The binder covers a patch of loops and neighboring strands on 2,4-dihydroxyhept-2-ene-1,7-dioic acid aldolase from the Patescibacteria group. The surface mixes exposed aromatic rings, open backbone and charged side chains, and a minibinder of 93 residues meets it mainly with its strands and a loop. All structures and effects here come from computation, not from experiment.

Target sequence, possibly a single domain: MIKKDFDGWNEKKKNLHGSPSKPFYHEREIWWCSLGVNIGFEQDGTGKNFDRPVVIVRGFNKDVFFAVALIGKKKIGKYYFNVGKVEEKEASAVLSQARLIDAKRLVRKIGVLDESVFSDLKKALNKALFGEK

Starting binder: MKYKLEIQAITEEVLENGMGKQAEDVLKFYKEKEVKSKKEILEAIKEAFKEIEKIEKEVGEKLIVQVSIYKDKKQKMKLYYLKDLLENVKEFL

In silico complex, binder last:
């Protein structure tokens, strides 16, 4: 069983919660995001900063948005979507791990997906979440 | 030393209700520039403010302005939301 640094994340979480910083964000943008460490197979951030790139799929207001995390490899499967290269590395969106995120978790903007890639990502996400019609 | 400057302006309505759109659909002003000095940052911000004030008059409302300054590729951005952006940026730099 791989141990997770829950105590370290708890300290960072408290600091993030108290921070006044909320960047403007927009749909289709790619950001480093403080995902923390989570339960079981739920998607974690990595390293001492507990972060991972995410794609912003749907913004709701200045505070919260829906996003999907990226992994740094090309992965084939029903719940994966290859978004191309992010910071010169092949990346796949983990469609089954999409979640609500507060903008205080946003660290820095990496880039913006091509519109056609984003459109296809949304279609794949819709299918993954709700099934084929 | 290299800085990346990003300046965005949106309406309050977009901030509260329109964040579910892409930047191209909601930004009233956008500028992105690589600059080499504090002087160039301040000049770019001053120029942007003149343009933003012009847009505010055209649209009839005050815009919410965010300035992001990245020092080196991996540093966390610094954010400013203030009408007094010029003074606050000088303090930051």

Each candidate makes a swap in the parent sequence, the best design so far.

## Lys21 in the loop

Does K21N help or harm binding? It is predicted to harm it, so the parent sequence stays. Either residue makes a backbone hydrogen bond with target Glu27. Farther off, binder Met77 loses target Pro23 and Trp31, and binder Leu79 loses Pro23, which may account for the decline.

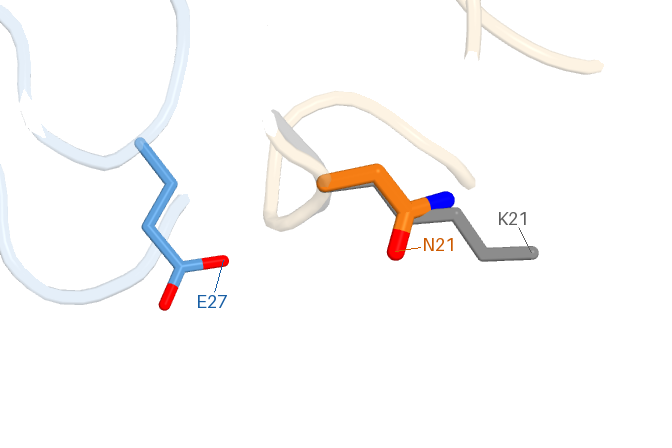
K21N beside target Glu27, with the old side chain gray, the new one orange and the target's residues blue. Dashes in these pictures mark polar contacts in a single prediction; the text counts only contacts that most of the models share.

## Gln22 in the loop

Is Q22R likely to be harmful? No, it is predicted to be beneficial and is carried forward. Glutamine lies against target Glu27 and Arg28, hydrogen bonding to the latter, whereas arginine forms a salt bridge with target Glu115. Binder Gly20 adds backbone bonds to target Tyr25 and Glu27, and binder Leu27 settles against target His26. These gains apparently outweigh packing lost by binder Leu15, Met77 and Leu79.

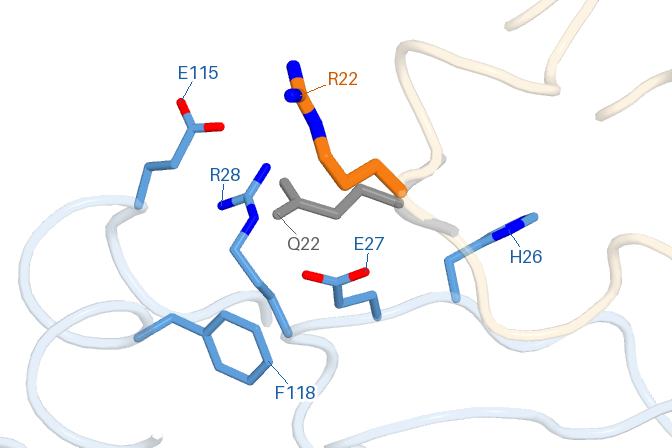
Q22R with target His26, Glu27, Arg28, Glu115 and Phe118.

## Ile64 in the third strand

Would I64M make a stronger or a weaker candidate? Weaker, by prediction, so it is dropped. Isoleucine rests on target Phe24, which methionine only grazes. The stiffer, branched side chain probably supports the ring better, and new contacts from binder Leu15 to target Phe24 and Lys62 do not compensate.

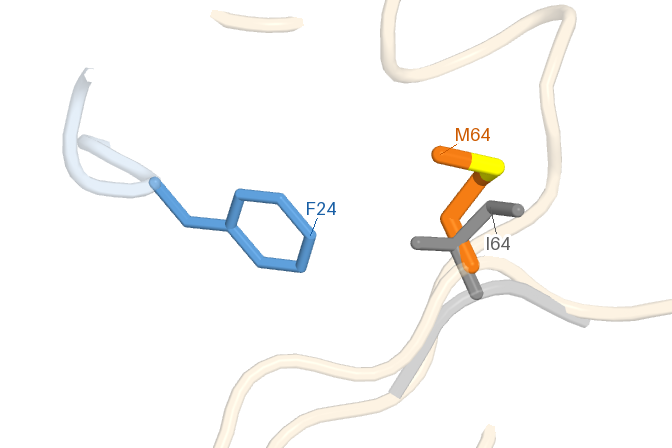
I64M next to target Phe24.

## Leu27 in the loop

Which should bind more tightly, L27K or the parent sequence? The parent, by a wide predicted margin, and it is retained. Leucine lies against target His26, while the lysine candidate cannot be placed on the target with confidence. A flexible, charged side chain may be a poor replacement for hydrophobic cover on that ring.

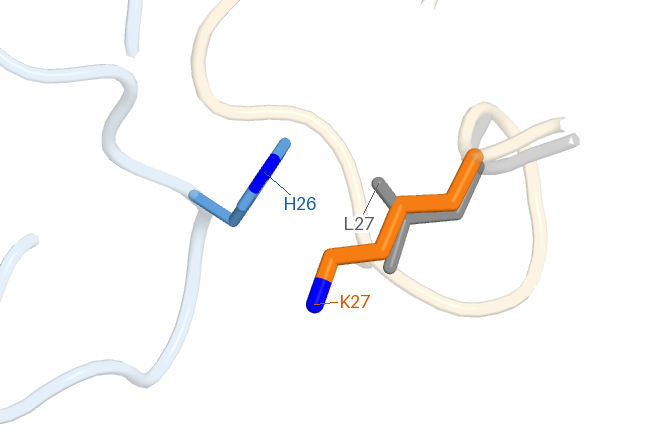
L27K next to target His26.

## Glu24 in the loop

Would E24K be a step backward? Yes, predicted binding worsens greatly, and the swap is discarded. Glutamate forms a salt bridge with target Arg28, and with lysine no reliable binding arrangement emerges. Reversing the charge presumably turns attraction into repulsion.

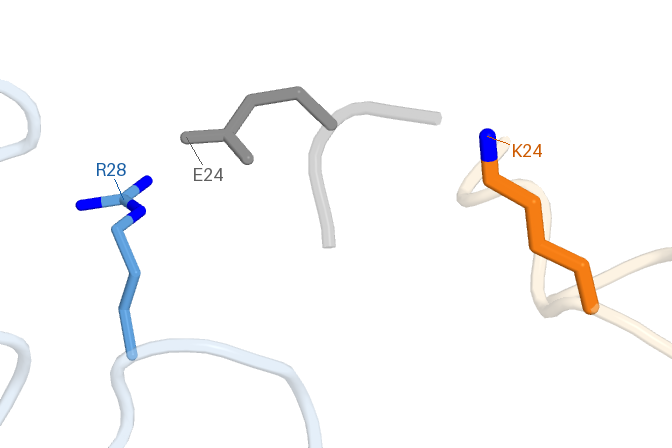
E24K near target Arg28, with the candidate laid onto the earlier design's pose.

## Leu79 in the fourth strand

Does L79F help or harm? It harms predicted binding and is not kept. Leucine in the current parent packs against target Phe24, but phenylalanine finds no consistent partner. Binder Leu27, Lys73 and Gln75 also lose their contacts with target His26, Arg108 and Trp31, respectively, suggesting that the bulkier ring shifts the binder.

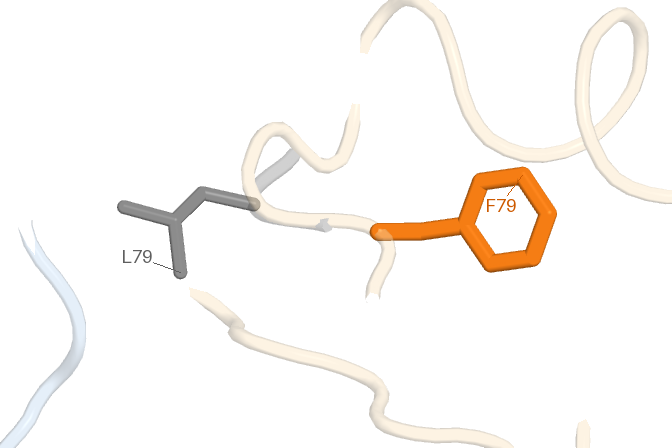
L79F, with the old binder laid onto the new pose and no target residue close enough to draw.

## Glu24 and an amide

Is E24Q likely to hurt binding? Yes, the predicted damage is large, and glutamate stays. Glutamine has nearly the same shape but no charge to pair with target Arg28, and the model finds no trustworthy placement. Losing the negative charge thus seems costly even when nothing repels.

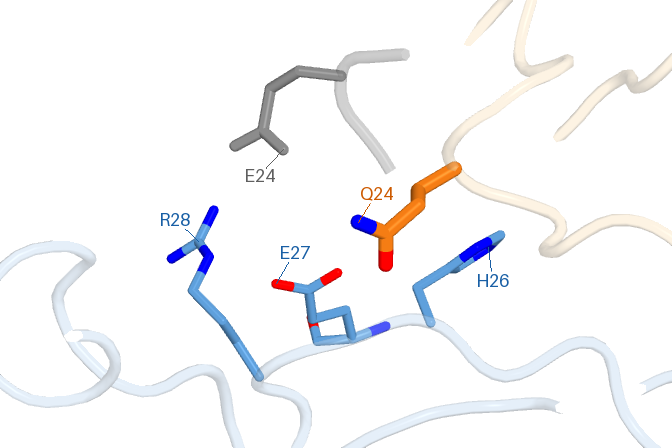
E24Q near target His26, Glu27 and Arg28, with the candidate laid onto the earlier design's pose.

## Leu79 and its isomer

Is L79I a stronger or a weaker candidate? Stronger, the model suggests, and it becomes the parent sequence. Both side chains lean on target Phe24, so the contacts alone do not explain the gain. Isoleucine branches close to the backbone, which generally suits strands, and it avoids phenylalanine's extra bulk.

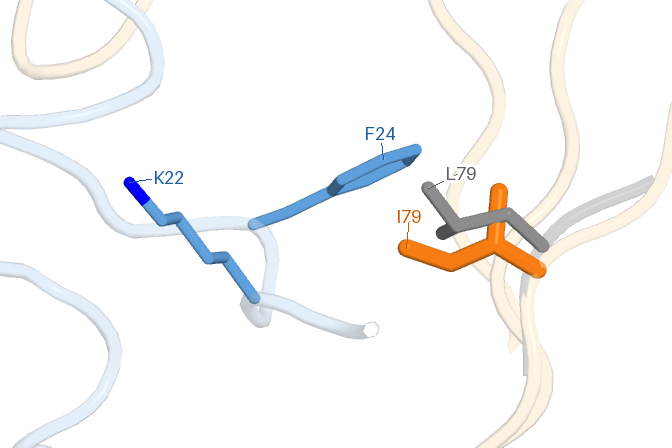
L79I with target Lys22 and Phe24.

## Met19 in the loop

Compare M19Q with the parent sequence: which binds more tightly? The parent is expected to, and it stays. Methionine touches target Phe24, Tyr25, Asn61 and Lys62. Glutamine keeps all but Phe24, plausibly because a polar amide suits the ring less well. Binder Gln75 also loses target Trp31, and gains by binder Leu15 and Glu16 fail to make up the difference.

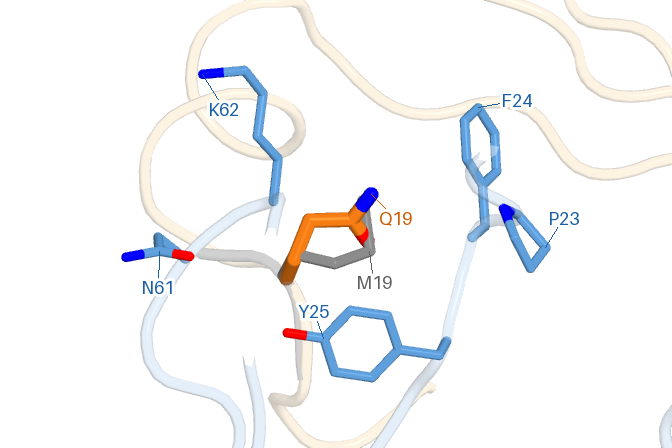
M19Q among target Pro23, Phe24, Tyr25, Asn61 and Lys62.

## Glu16 in the first helix

Would E16D set the binder back? Yes, modelled binding worsens, so it is left out. Glutamate brushes target Asn61 and Lys62, and the shorter aspartate brushes only Asn61. Reach toward the positive lysine may matter, though such faint contacts are thin evidence.

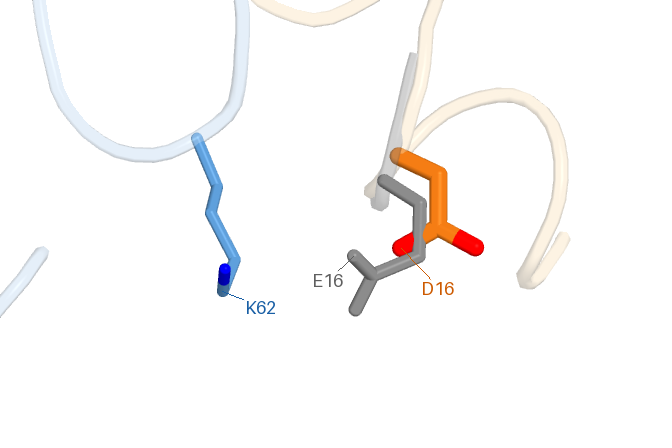
E16D near target Lys62.

## Arg22 in the loop

Does R22N help or harm? The prediction is harm, and arginine remains. Asparagine hydrogen bonds to target Arg28 but gives up the packing on target Glu27 and the salt bridge to target Glu115. As with the original glutamine, a neutral amide seems to offer less than a long, positive side chain.

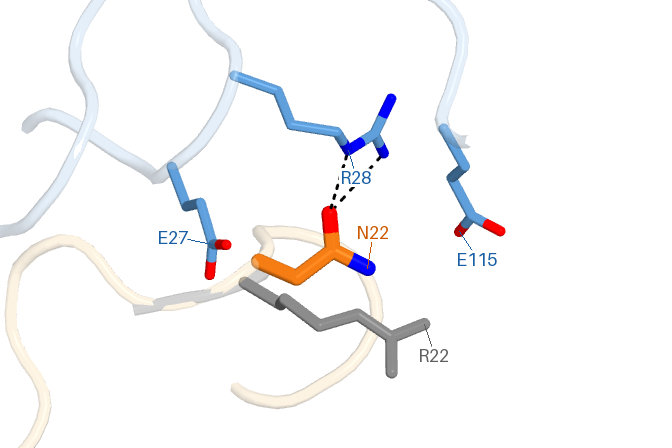
R22N with target Glu27, Arg28 and Glu115.

## Gln8 in the first strand

Is Q8F likely to be harmful? Yes, severely so by prediction, and it is rejected. Glutamine both packs against target Phe24 and hydrogen bonds to target His26. With phenylalanine, the binder's position becomes uncertain, perhaps because the ring cannot make that bond and crowds the site.

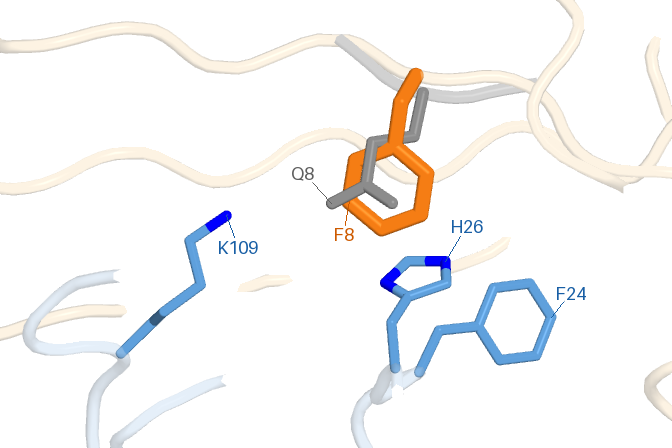
Q8F with target Phe24, His26 and Lys109.

## Lys73 between strands

Would K73G be a stronger or a weaker candidate? It is computed to be weaker, so lysine stays. The backbone hydrogen bond to target Arg108 survives, but nearby binder Gln75 loses target Trp31. Glycine's flexibility may loosen this loop and the strand that follows.

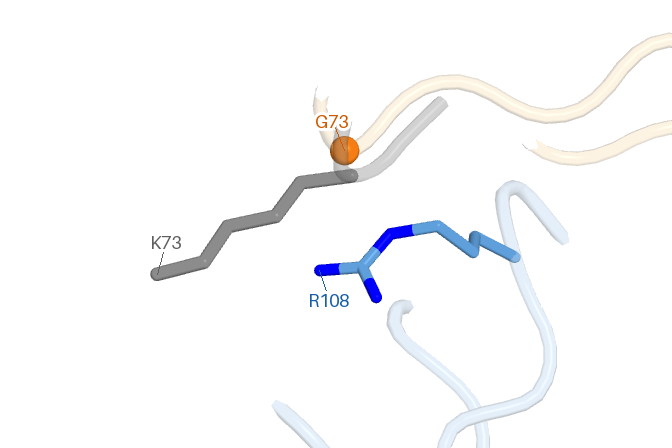
K73G next to target Arg108.

## Met77 in the fourth strand

Which should bind more tightly, M77W or the parent sequence? M77W is predicted to, and it is carried forward. Methionine touches only target Pro23. Tryptophan spreads across target Pro23, Trp31 and Val107 and hydrogen bonds to target Ser21. Its broad ring, which carries a hydrogen bond donor, appears well matched to a hydrophobic patch with a polar rim.

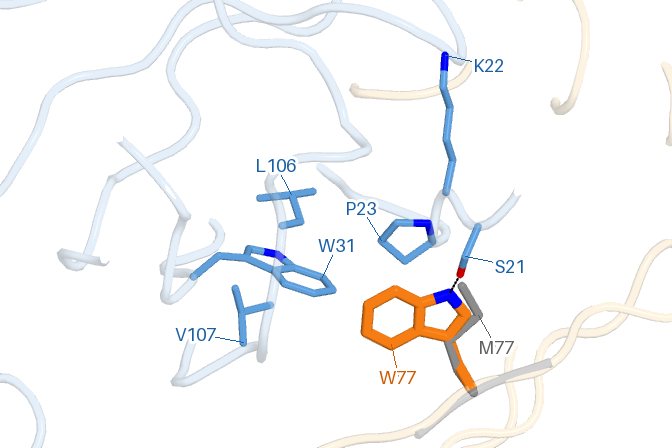
M77W among target Ser21, Lys22, Pro23, Trp31, Leu106 and Val107.

## Leu15 in the first helix

Would L15I be a step backward? Yes, expected binding falls, and leucine is retained. Isoleucine packs against target Phe24 and Lys62, which leucine only skims. However, binder Trp77 loses target Trp31, and binder Arg22 comes near the like-charged target Arg28. The closer local fit seems to be paid for elsewhere.

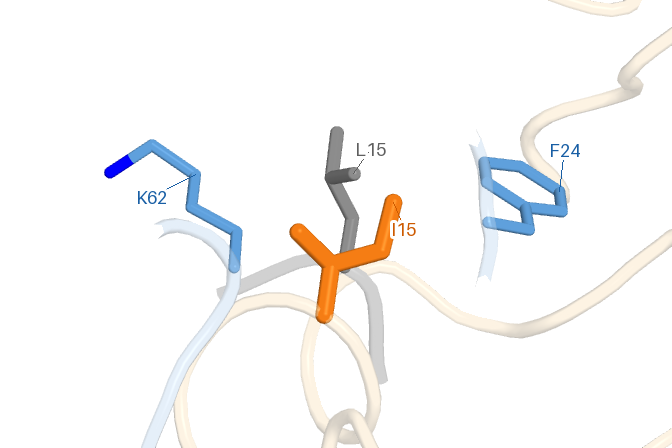
L15I with target Phe24 and Lys62.

## Glu24 and a hydrophobe

Does E24I help or harm? It does great harm to predicted binding and is not adopted. Isoleucine removes a like-charge approach to target Glu115, but it forfeits the salt bridge to target Arg28 and holds no lasting contact. Binder Trp77 also loses target Trp31. As with lysine and glutamine, the missing negative charge is the likely cause.

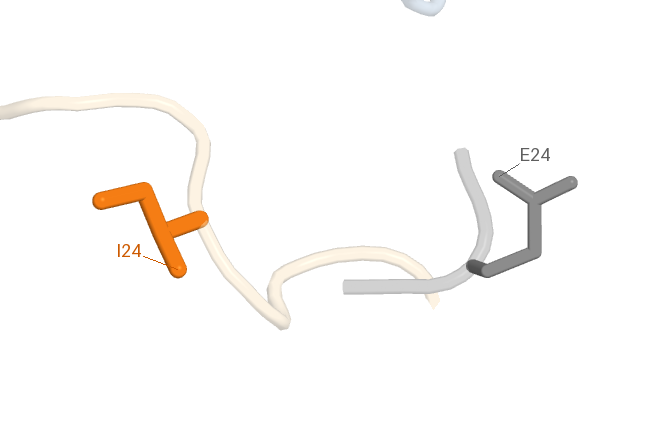
E24I, with the old binder laid onto the new pose and no target residue close enough to draw.

## What this target wants

The best design is Q22R+L79I+M77W, with a confidently modelled interface and far better predicted binding than the start.

Final sequence: MKYKLEIQAITEEVLENGMGKRAEDVLKFYKEKEVKSKKEILEAIKEAFKEIEKIEKEVGEKLIVQVSIYKDKKQKWKIYYLKDLLENVKEFL

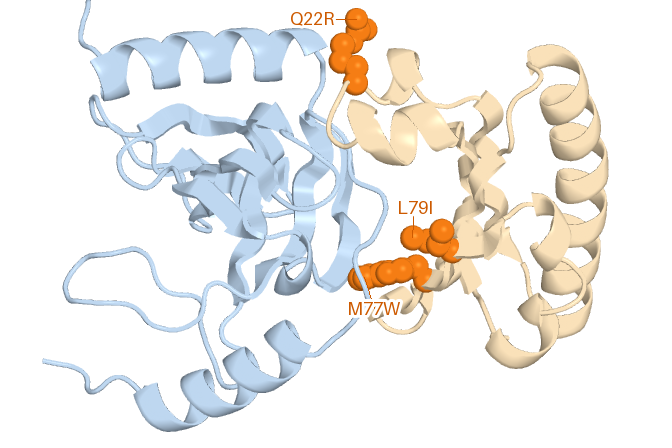
The whole final complex, with the target pale blue, the binder pale orange and the side chains that differ from the start as orange spheres.

The predictions favor a binder loop that bonds to the target's exposed backbone through Gly20 and Lys21, with Arg22 facing target Glu115 and Glu24 facing target Arg28. Around target Phe24 they favor nonpolar side chains of moderate size: binder Met19, Ile64 and Ile79. Target His26 is best served by hydrogen bonding from binder Gln8 and hydrophobic cover from binder Leu27. Binder position 77 suits a large aromatic that spans target Pro23, Trp31 and Val107.

The largest predicted losses come from removing the negative charge at binder position 24, or placing lysine at 27 or phenylalanine at 8. The predictions also disfavor phenylalanine at 79, methionine at 64, isoleucine at 15, aspartate at 16, glycine at 73, and neutral amides at 19, 21 and 22.